# A minibinder against a peptidase S24/S26A/S26B/S26C domain

The surface covered by this binder consisted of a helix near the target's N terminus, the exposed edge of a neighboring β-strand, and the loops around them. It mixed hydrophobic side chains with charged residues and accessible backbone. The target was a peptidase S24/S26A/S26B/S26C domain-containing protein from an Acidobacteriota bacterium, and the binder had 64 residues.

Target sequence: MTESIDATTMIIDLLGRGHAVRFRAAGDSMHPLVRDNDYLHVEPAAKLRIRRGDVVLTLAPRGLTAHRVMNWDDATLVTRGDNQRLHDTPVVRAHVLGVVTHAERNGSRRRVRRATLTLALRRAYARACLLLGAITSCFFGF

Starting binder: MEKYSARKEDGRLILTSPDGETYPLPLSEAVEDGPDRFVWYDPEGRLAAIIDLSTGELTVEQVA

In silico complex, binder last:
């Protein structure tokens, strides 16, 4: 029998050996930062210290997900999609495969792994724009 | 992103990483998605690996 590898084993091995992978996002769980069909650049978890607020690629029974780290437990991480209300089931540290560093949309690349203050400022600005839109304009219906 | 190379050999696509590691993928299980574009689905992990030989890119996608 010819010896062959399956796709999941290959991807885990590539990340384990220090190779970055490109992950095509599906759905809207990370909207608005990550949209359907964005490409995420994922660096291996072993090469970076994981920080609160990082977007991490995790292996779960349902497959791979790329969600934001909300908090640390003793041996686990708690993640959540930016566009979801509920936290994900906690993930064992060993099942965190990588950290998203950049996102690509229509050929334009942007940093995702950023200082916590910058992300907080962006969220505060978006909320301020919603409040101003409610007062002054009819187009902020989000 | 990292570039990969590949060759066909004995019913397999042999993917070579930038560091020279090889990954033999079974062509009998590949879905051809156009010229030089091959897709492997992994039902257990529910992901797809997409290899584009024209660009040398490997992309991972979650299969819903």
């Amino acid at each position: 029998m010819t010896e062959s590898i399956d796709a999941t084993t290959m991807i885990i091995d590539l990340l384990g050996r220090g190779h970055a992978v490109r992950f095509r996002a599906a759905g809207d769980s990370m909207h608005p930062l990550v949209r359907d069909n964005d490409y995420l650049h994922v660096e291996p978890a072993a090469k970076l210290r994981i920080r609160r607020g990082d977007v991490v690629l995790t292996l779960a029974p349902r497959g791979l997900t790329a969600h934001r780290v909300m908090n640390w437990d003793d041996a686990t991480l708690v993640t959540r999609g930016d566009n979801q209300r509920l936290h994900d089931t906690p993930v064992v540290r060993a099942h965190v495969l990588g950290v998203v560093t950049h996102a690509e949309r229509n050929g334009s690349r942007r940093r995702v792994r950023r200082a916590t203050l910058t992300l907080a400022l962006r969220r505060a600005y978006a909320r301020a724009c919603l409040l101003l839109g409610a007062i002054t304009s009819c187009f902020f219906g989000f | 992103m990292e570039k990969y190379s590949a060759r066909k050999e004995d019913g397999r696509l042999i993917l070579t990483s930038p560091d020279g590691e090889t990954y033999p993928l079974p062509l009998s299980e590949a879905v051809e998605d156009g010229p030089d574009r091959f897709v492997w689905y992994d039902p257990e992990g529910r992901l797809a690996a997409i290899i584009d030989l024209s660009t040398g890119e490997l992309t991972v996608e979650q299969v819903a």

All structures and effects on binding described here came from computational prediction, not from laboratory measurement. Each design was compared with its parent, the best binder up to that point, and its mutations were carried forward only if predicted binding improved.

## Strands 7 and 3 and the binder's N terminus

The first design, E44I/Q62F, left predicted binding essentially unchanged. In strand 7, Q62 had only grazed the target, whereas phenylalanine settled against target F23, L57 and L64, a hydrophobic patch suited to an aromatic ring. The loop residue I44 merely brushed target G63. Meanwhile, binder M1 lost its contacts with target A20, V21 and R22, which may have offset any gain.

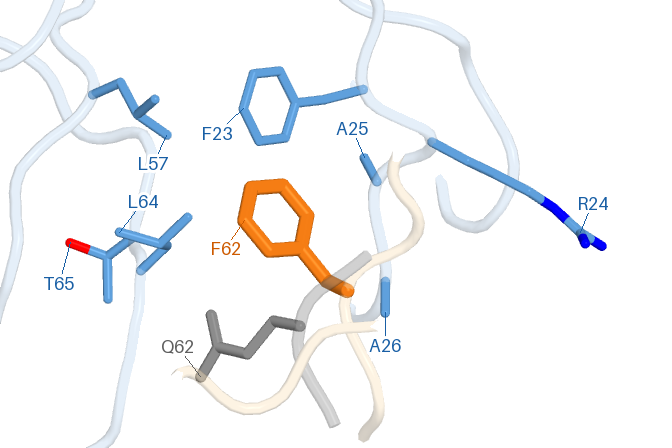
Q62F near target F23, L57 and L64, with the old side chain in gray, the new one in orange and target residues in blue. Only one of the repeated predictions is pictured each time, with dashes for its possible hydrogen bonds; a bond that most other predictions lack is treated as absent in the text.

With Y23F/Q62E, predicted binding fell sharply, and no reliable complex was obtained. Binder Y23, in strand 3, had lain against target I5, M10 and L14 while hydrogen-bonding to target D13. Phenylalanine lacked the hydroxyl for that bond, and E62 would have brought a charge to the hydrophobic patch. Either could have been responsible.

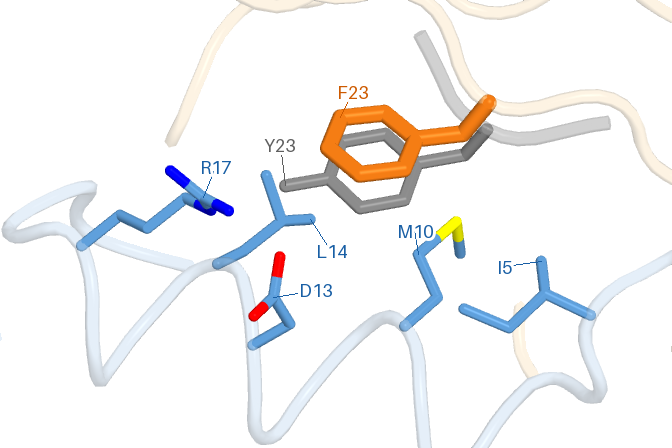
Y23F overlaid on the parent's pose, beside target I5, M10, D13 and L14.

D19E/P24N/P26A was expected to reduce affinity greatly, and the binder's placement became uncertain. Its loop residue D19 had hydrogen-bonded to target H19. Both prolines of strand 3 had rested on target S4, and P24 had also paired its backbone with target I5. Because proline restricts the backbone, replacing both may have loosened this segment, although the longer glutamate could also have contributed.

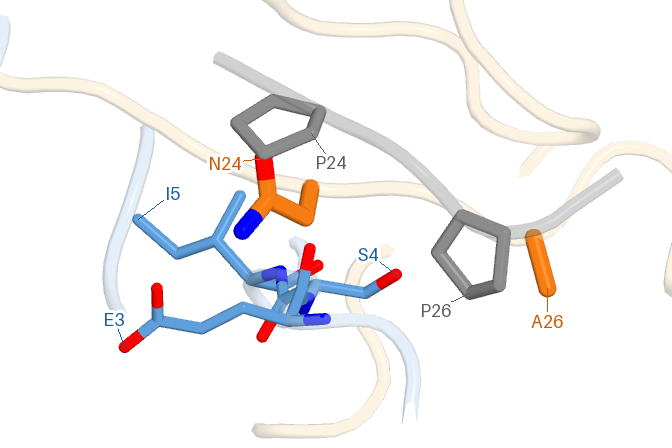
P24N and P26A overlaid on the parent's pose, next to target E3, S4 and I5.

Predicted binding was also much reduced by M1R/P26I, which gave no dependable pose. The terminal M1 had touched target A20, V21, R22 and H41, so arginine there risked repulsion from target R22. Isoleucine again removed the proline that met target S4. The two effects could not be separated.

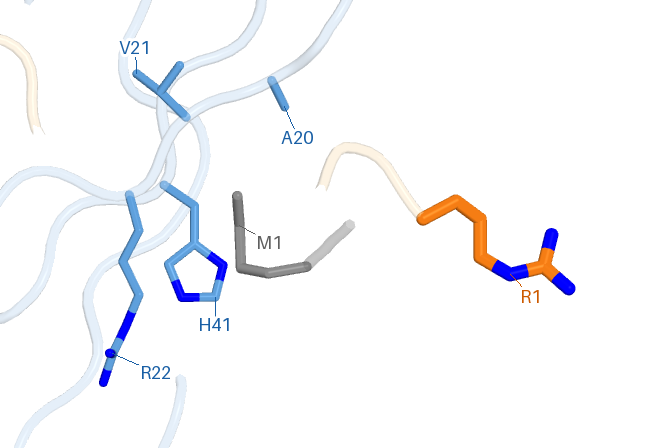
M1R overlaid on the parent's pose, with target A20, V21, R22 and H41.

Y4H/L15Y reduced predicted binding. Binder Y4 had covered target L14, but the smaller, more polar histidine made no lasting contact. In strand 2, Y15 kept the leucine's contact with target M10 and reached target L14 as well. That gain and a new salt bridge from binder D19 to target R17 apparently did not make up for the losses, which included the M1 contacts with target A20, V21 and R22.

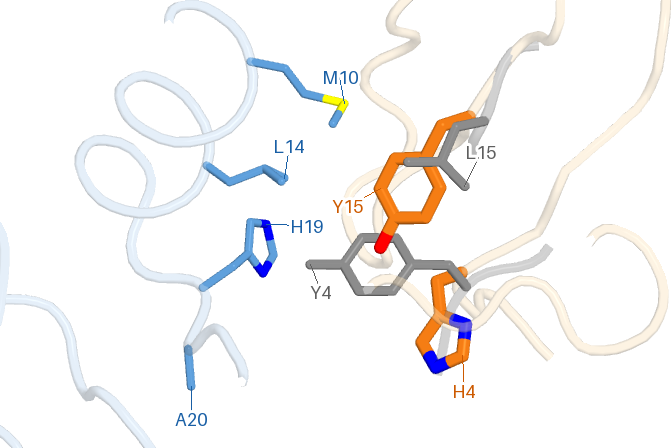
Y4H and L15Y near target M10, L14, H19 and A20.

## The hydrophobic center and its polar rim

E44I/I51F/Q62F was expected to enhance affinity and became the new parent. F62 lay against target F23, L57, L64 and T65 and formed a backbone hydrogen bond with target R24, while I44 remained peripheral. Only I51F distinguished this design from the first, yet neither residue at position 51, in strand 6, made steady contact with the target. The larger ring may have acted indirectly through the binder's own packing, but the contacts did not establish this.

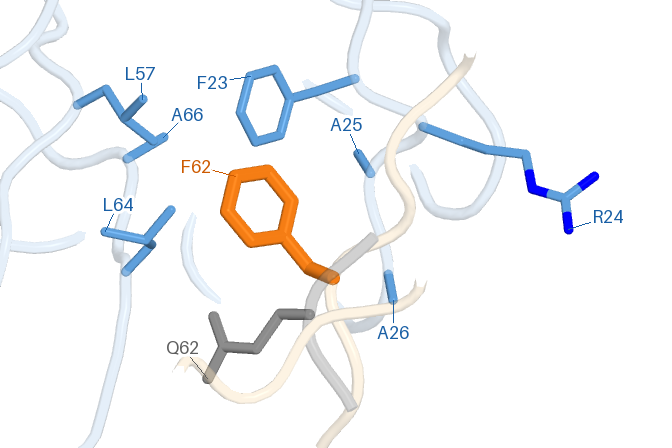
Q62F among target F23, R24, L57 and L64.

The single mutation L58A caused a large drop in predicted binding and left the complex poorly defined. L58 had projected from strand 7 onto M10 of the target helix. Alanine was probably too short to fill that space, leaving a gap in the hydrophobic center.

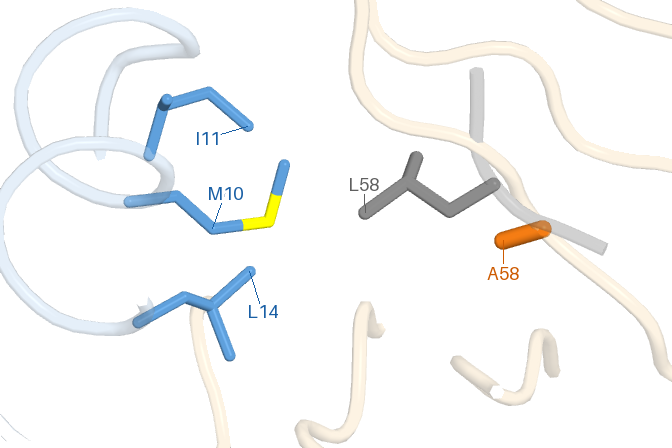
L58A overlaid on the parent's pose, facing target M10, I11 and L14.

For P18M, the expected loss of affinity was likewise large, with no trustworthy placement. P18 had only skimmed target H19, so direct contact explained little. The proline may instead have shaped the loop that presented binder D19 to this histidine.

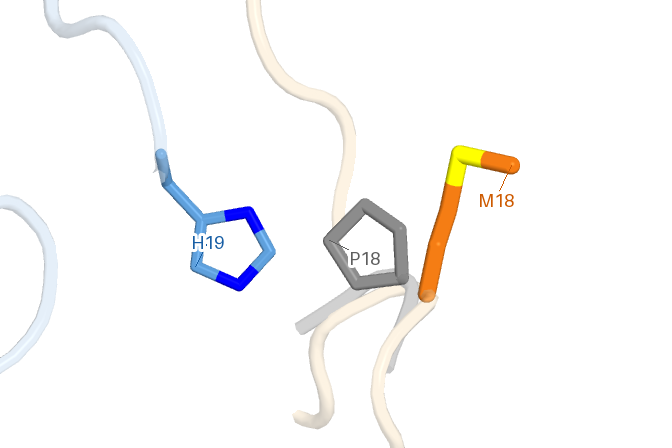
P18M overlaid on the parent's pose, beside target H19.

Predicted binding improved with R12K/L47M, and both mutations were kept. In strand 2, lysine preserved the arginine's hydrogen bond to the backbone of target T2 and also leaned against that residue. In strand 6, methionine met the same target residues as leucine, A7, T8 and L64, perhaps fitting them better through its flexibility. Elsewhere, binder F62 gained a backbone bond with target A26, and binder D42 no longer crowded the like-charged target D6. Neither mutation could be credited alone.

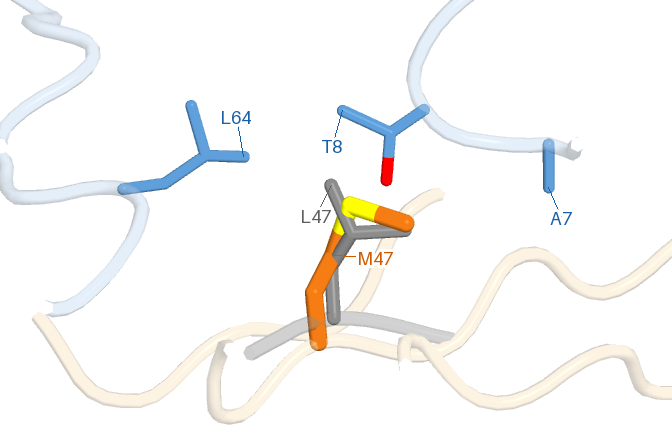
L47M next to target A7, T8 and L64.

E57D made no appreciable difference to predicted binding and was not retained. E57, in strand 7, had formed a salt bridge with target R22, which the shorter aspartate scarcely reached. That ion pair therefore seemed dispensable, as solvent-exposed salt bridges often are.

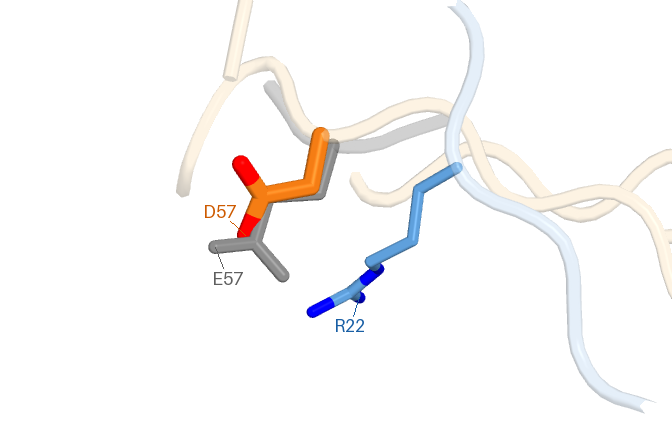
E57D beside target R22.

I44A/F62Q strongly reduced predicted binding, and the binder shifted on the target. In the parent, F62 had nestled among target F23, L40, L57, L64 and A66, with backbone bonds to target R24 and A26. Glutamine kept only glancing contacts and neither bond. Since I44 had done no more than brush target P61, loss of the ring was the likelier cause, though it was not tested alone.

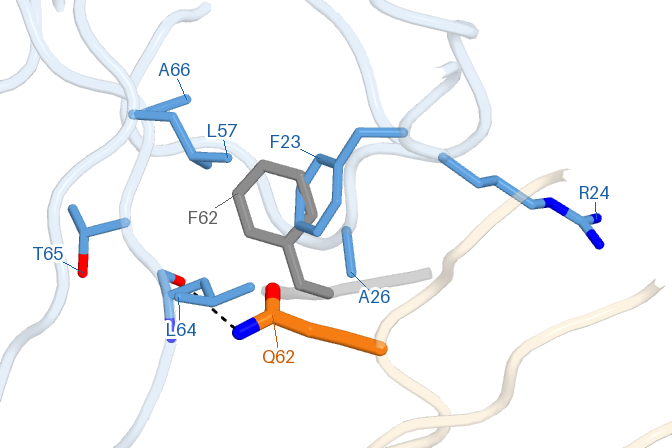
F62Q with target F23, R24, A26, L57, L64 and A66.

D19S/E21M was expected to reduce affinity severely and produced no convincing pose. Binder D19 had hydrogen-bonded to target H19, and E21, in strand 3, had formed a salt bridge with target R17. Short serine and nonpolar methionine together removed both negative charges, which presumably had complemented this end of the target helix.

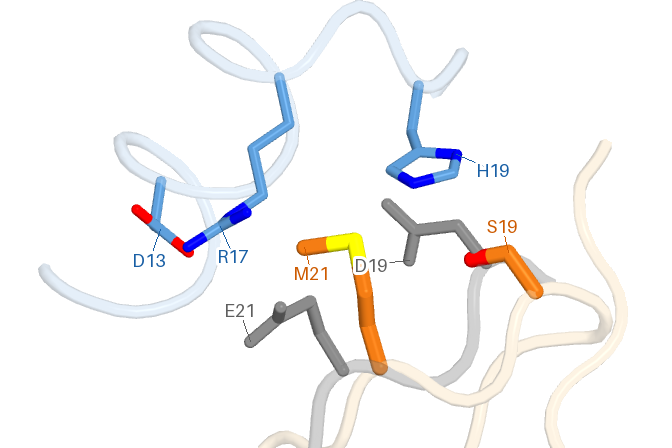
D19S and E21M overlaid on the parent's pose, near target D13, R17 and H19.

## Around the start of the target helix

G45A improved predicted binding and was carried forward. The loop glycine had made no persistent contact, whereas alanine formed a backbone hydrogen bond with target L64. A methyl group cannot make that bond itself, so it probably favored a loop conformation that could. Binder L25 and W40 also gained contact with target A7, although binder D42 again approached target D6.

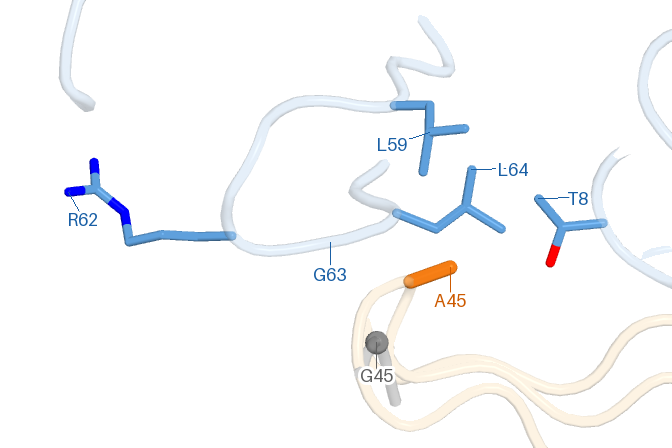
G45A near target R62, G63 and L64.

Predicted binding dropped steeply with L25F, for which no reliable pose emerged. L25, in strand 3, had fitted against target I5, A7 and M10. Phenylalanine was also hydrophobic, so the problem was more plausibly the size and shape of its rigid ring.

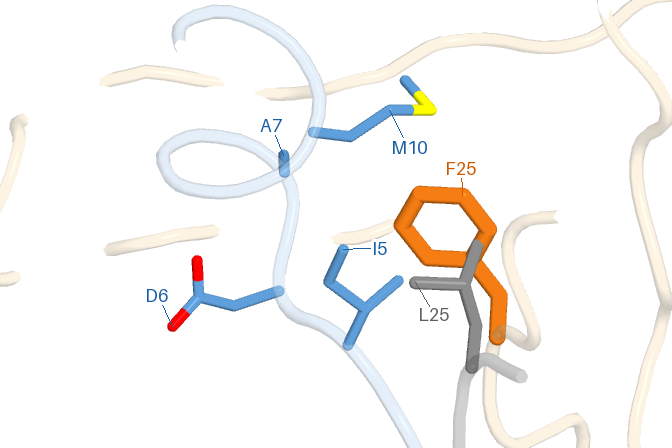
L25F beside target I5, D6, A7 and M10.

L25H, too, was expected to reduce affinity greatly, and its placement was again uncertain. Histidine would have put a polar ring against the same nonpolar residues. The two results together suggested that this space suited a branched aliphatic side chain better than a flat ring of either polarity.

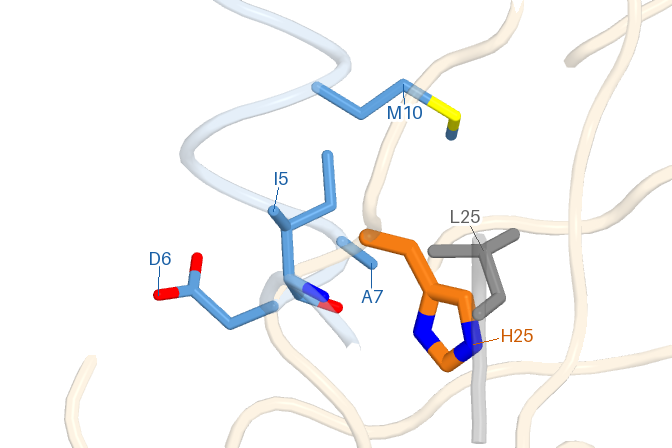
L25H overlaid on the parent's pose, with target I5, D6, A7 and M10.

## The binder's chain ends and outer contacts

P26Y/A64F brought a large reduction in predicted binding. Y26 still touched target S4. The C-terminal F64 spread over target A25, A26, G27, S29, M30, V34 and A66, but lost the alanine's backbone bond to target S29. Broader contact thus did not ensure a better design. The contacts left the size of the loss unexplained, although every design that replaced binder P26 had fared poorly.

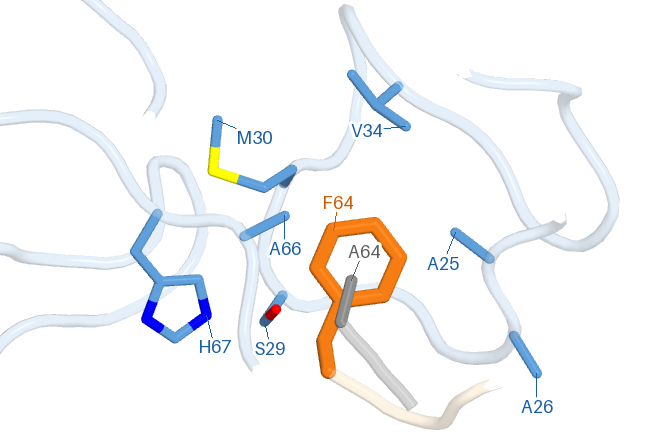
A64F among target A25, A26, S29, M30, V34 and A66.

Predicted binding was reduced by E2K/T59I/F62S. Binder E2 had hydrogen-bonded to target H19 and the backbone of target A20, whereas lysine found no steady partner. In strand 7, I59 touched target Y39 but gave up the threonine's hydrogen bond to target R22. S62 still met target F23 and bonded to the backbone of target L64, yet left most of the hydrophobic patch uncovered. Any of these losses could have mattered.

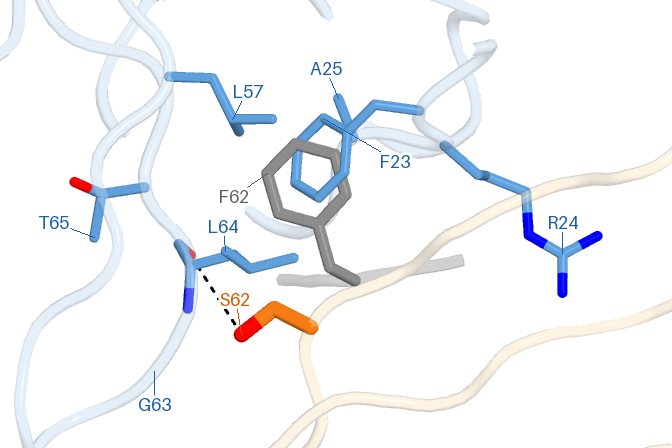
F62S near target F23, R24, L57 and L64.

Y4F/K12R/L15Y was expected to reduce affinity markedly and gave no well-defined complex. Binder Y4 had covered target L14 and hydrogen-bonded to the backbone of target A20, probably through the hydroxyl that phenylalanine lacked. Y15 would have added bulk near target M10. Arginine at position 12 had been tolerated in earlier parents, which cast more suspicion on the other two mutations.

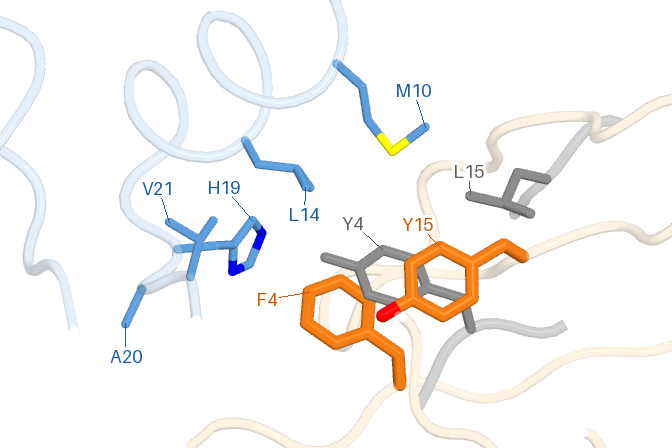
Y4F and L15Y overlaid on the parent's pose, near target M10, L14, H19 and A20.

## The complete interface

The best design was the one that introduced G45A, and it carried R12K/E44I/G45A/L47M/I51F/Q62F overall. Its predicted binding was much improved over the starting binder, and its interface was modelled with confidence.

Final binder: MEKYSARKEDGKLILTSPDGETYPLPLSEAVEDGPDRFVWYDPIARMAAIFDLSTGELTVEFVA

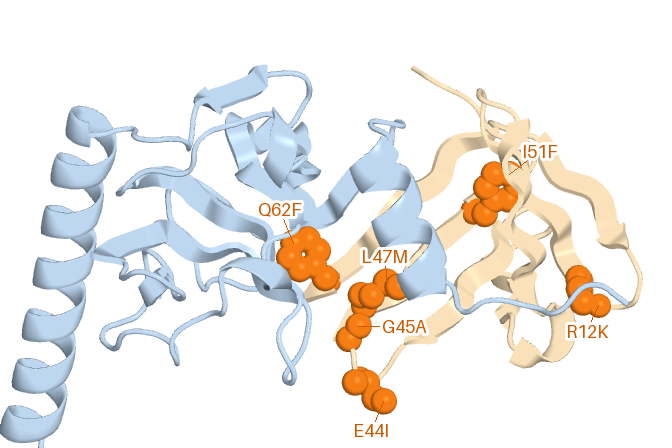
The final complex, with the target in pale blue, the binder in pale orange and the mutated side chains as orange spheres.

The predictions favored a binder that covered the target helix with closely fitted hydrophobic side chains: leucines at binder positions 25 and 58, supported by M47 and V60. Strand 7 paired its backbone with target R22, R24 and A26, and phenylalanine at position 62 filled the adjacent hydrophobic patch. Alanine was preferred to glycine at position 45, where the backbone met target L64.

Around this center, the favored designs kept binder Y4 and Y23, which combined packing with hydrogen bonding, and the acidic E2, D19 and E21 facing target H19 and R17. They also kept prolines at positions 18, 24 and 26. Of these outer positions, only 18 was varied alone, so the individual roles were less certain.

The changes to avoid, according to the predictions, were a ring at position 25, truncation of L58 and replacement of P18. Combinations that put a polar residue at position 62 or stripped acidic groups from the rim were also disfavored.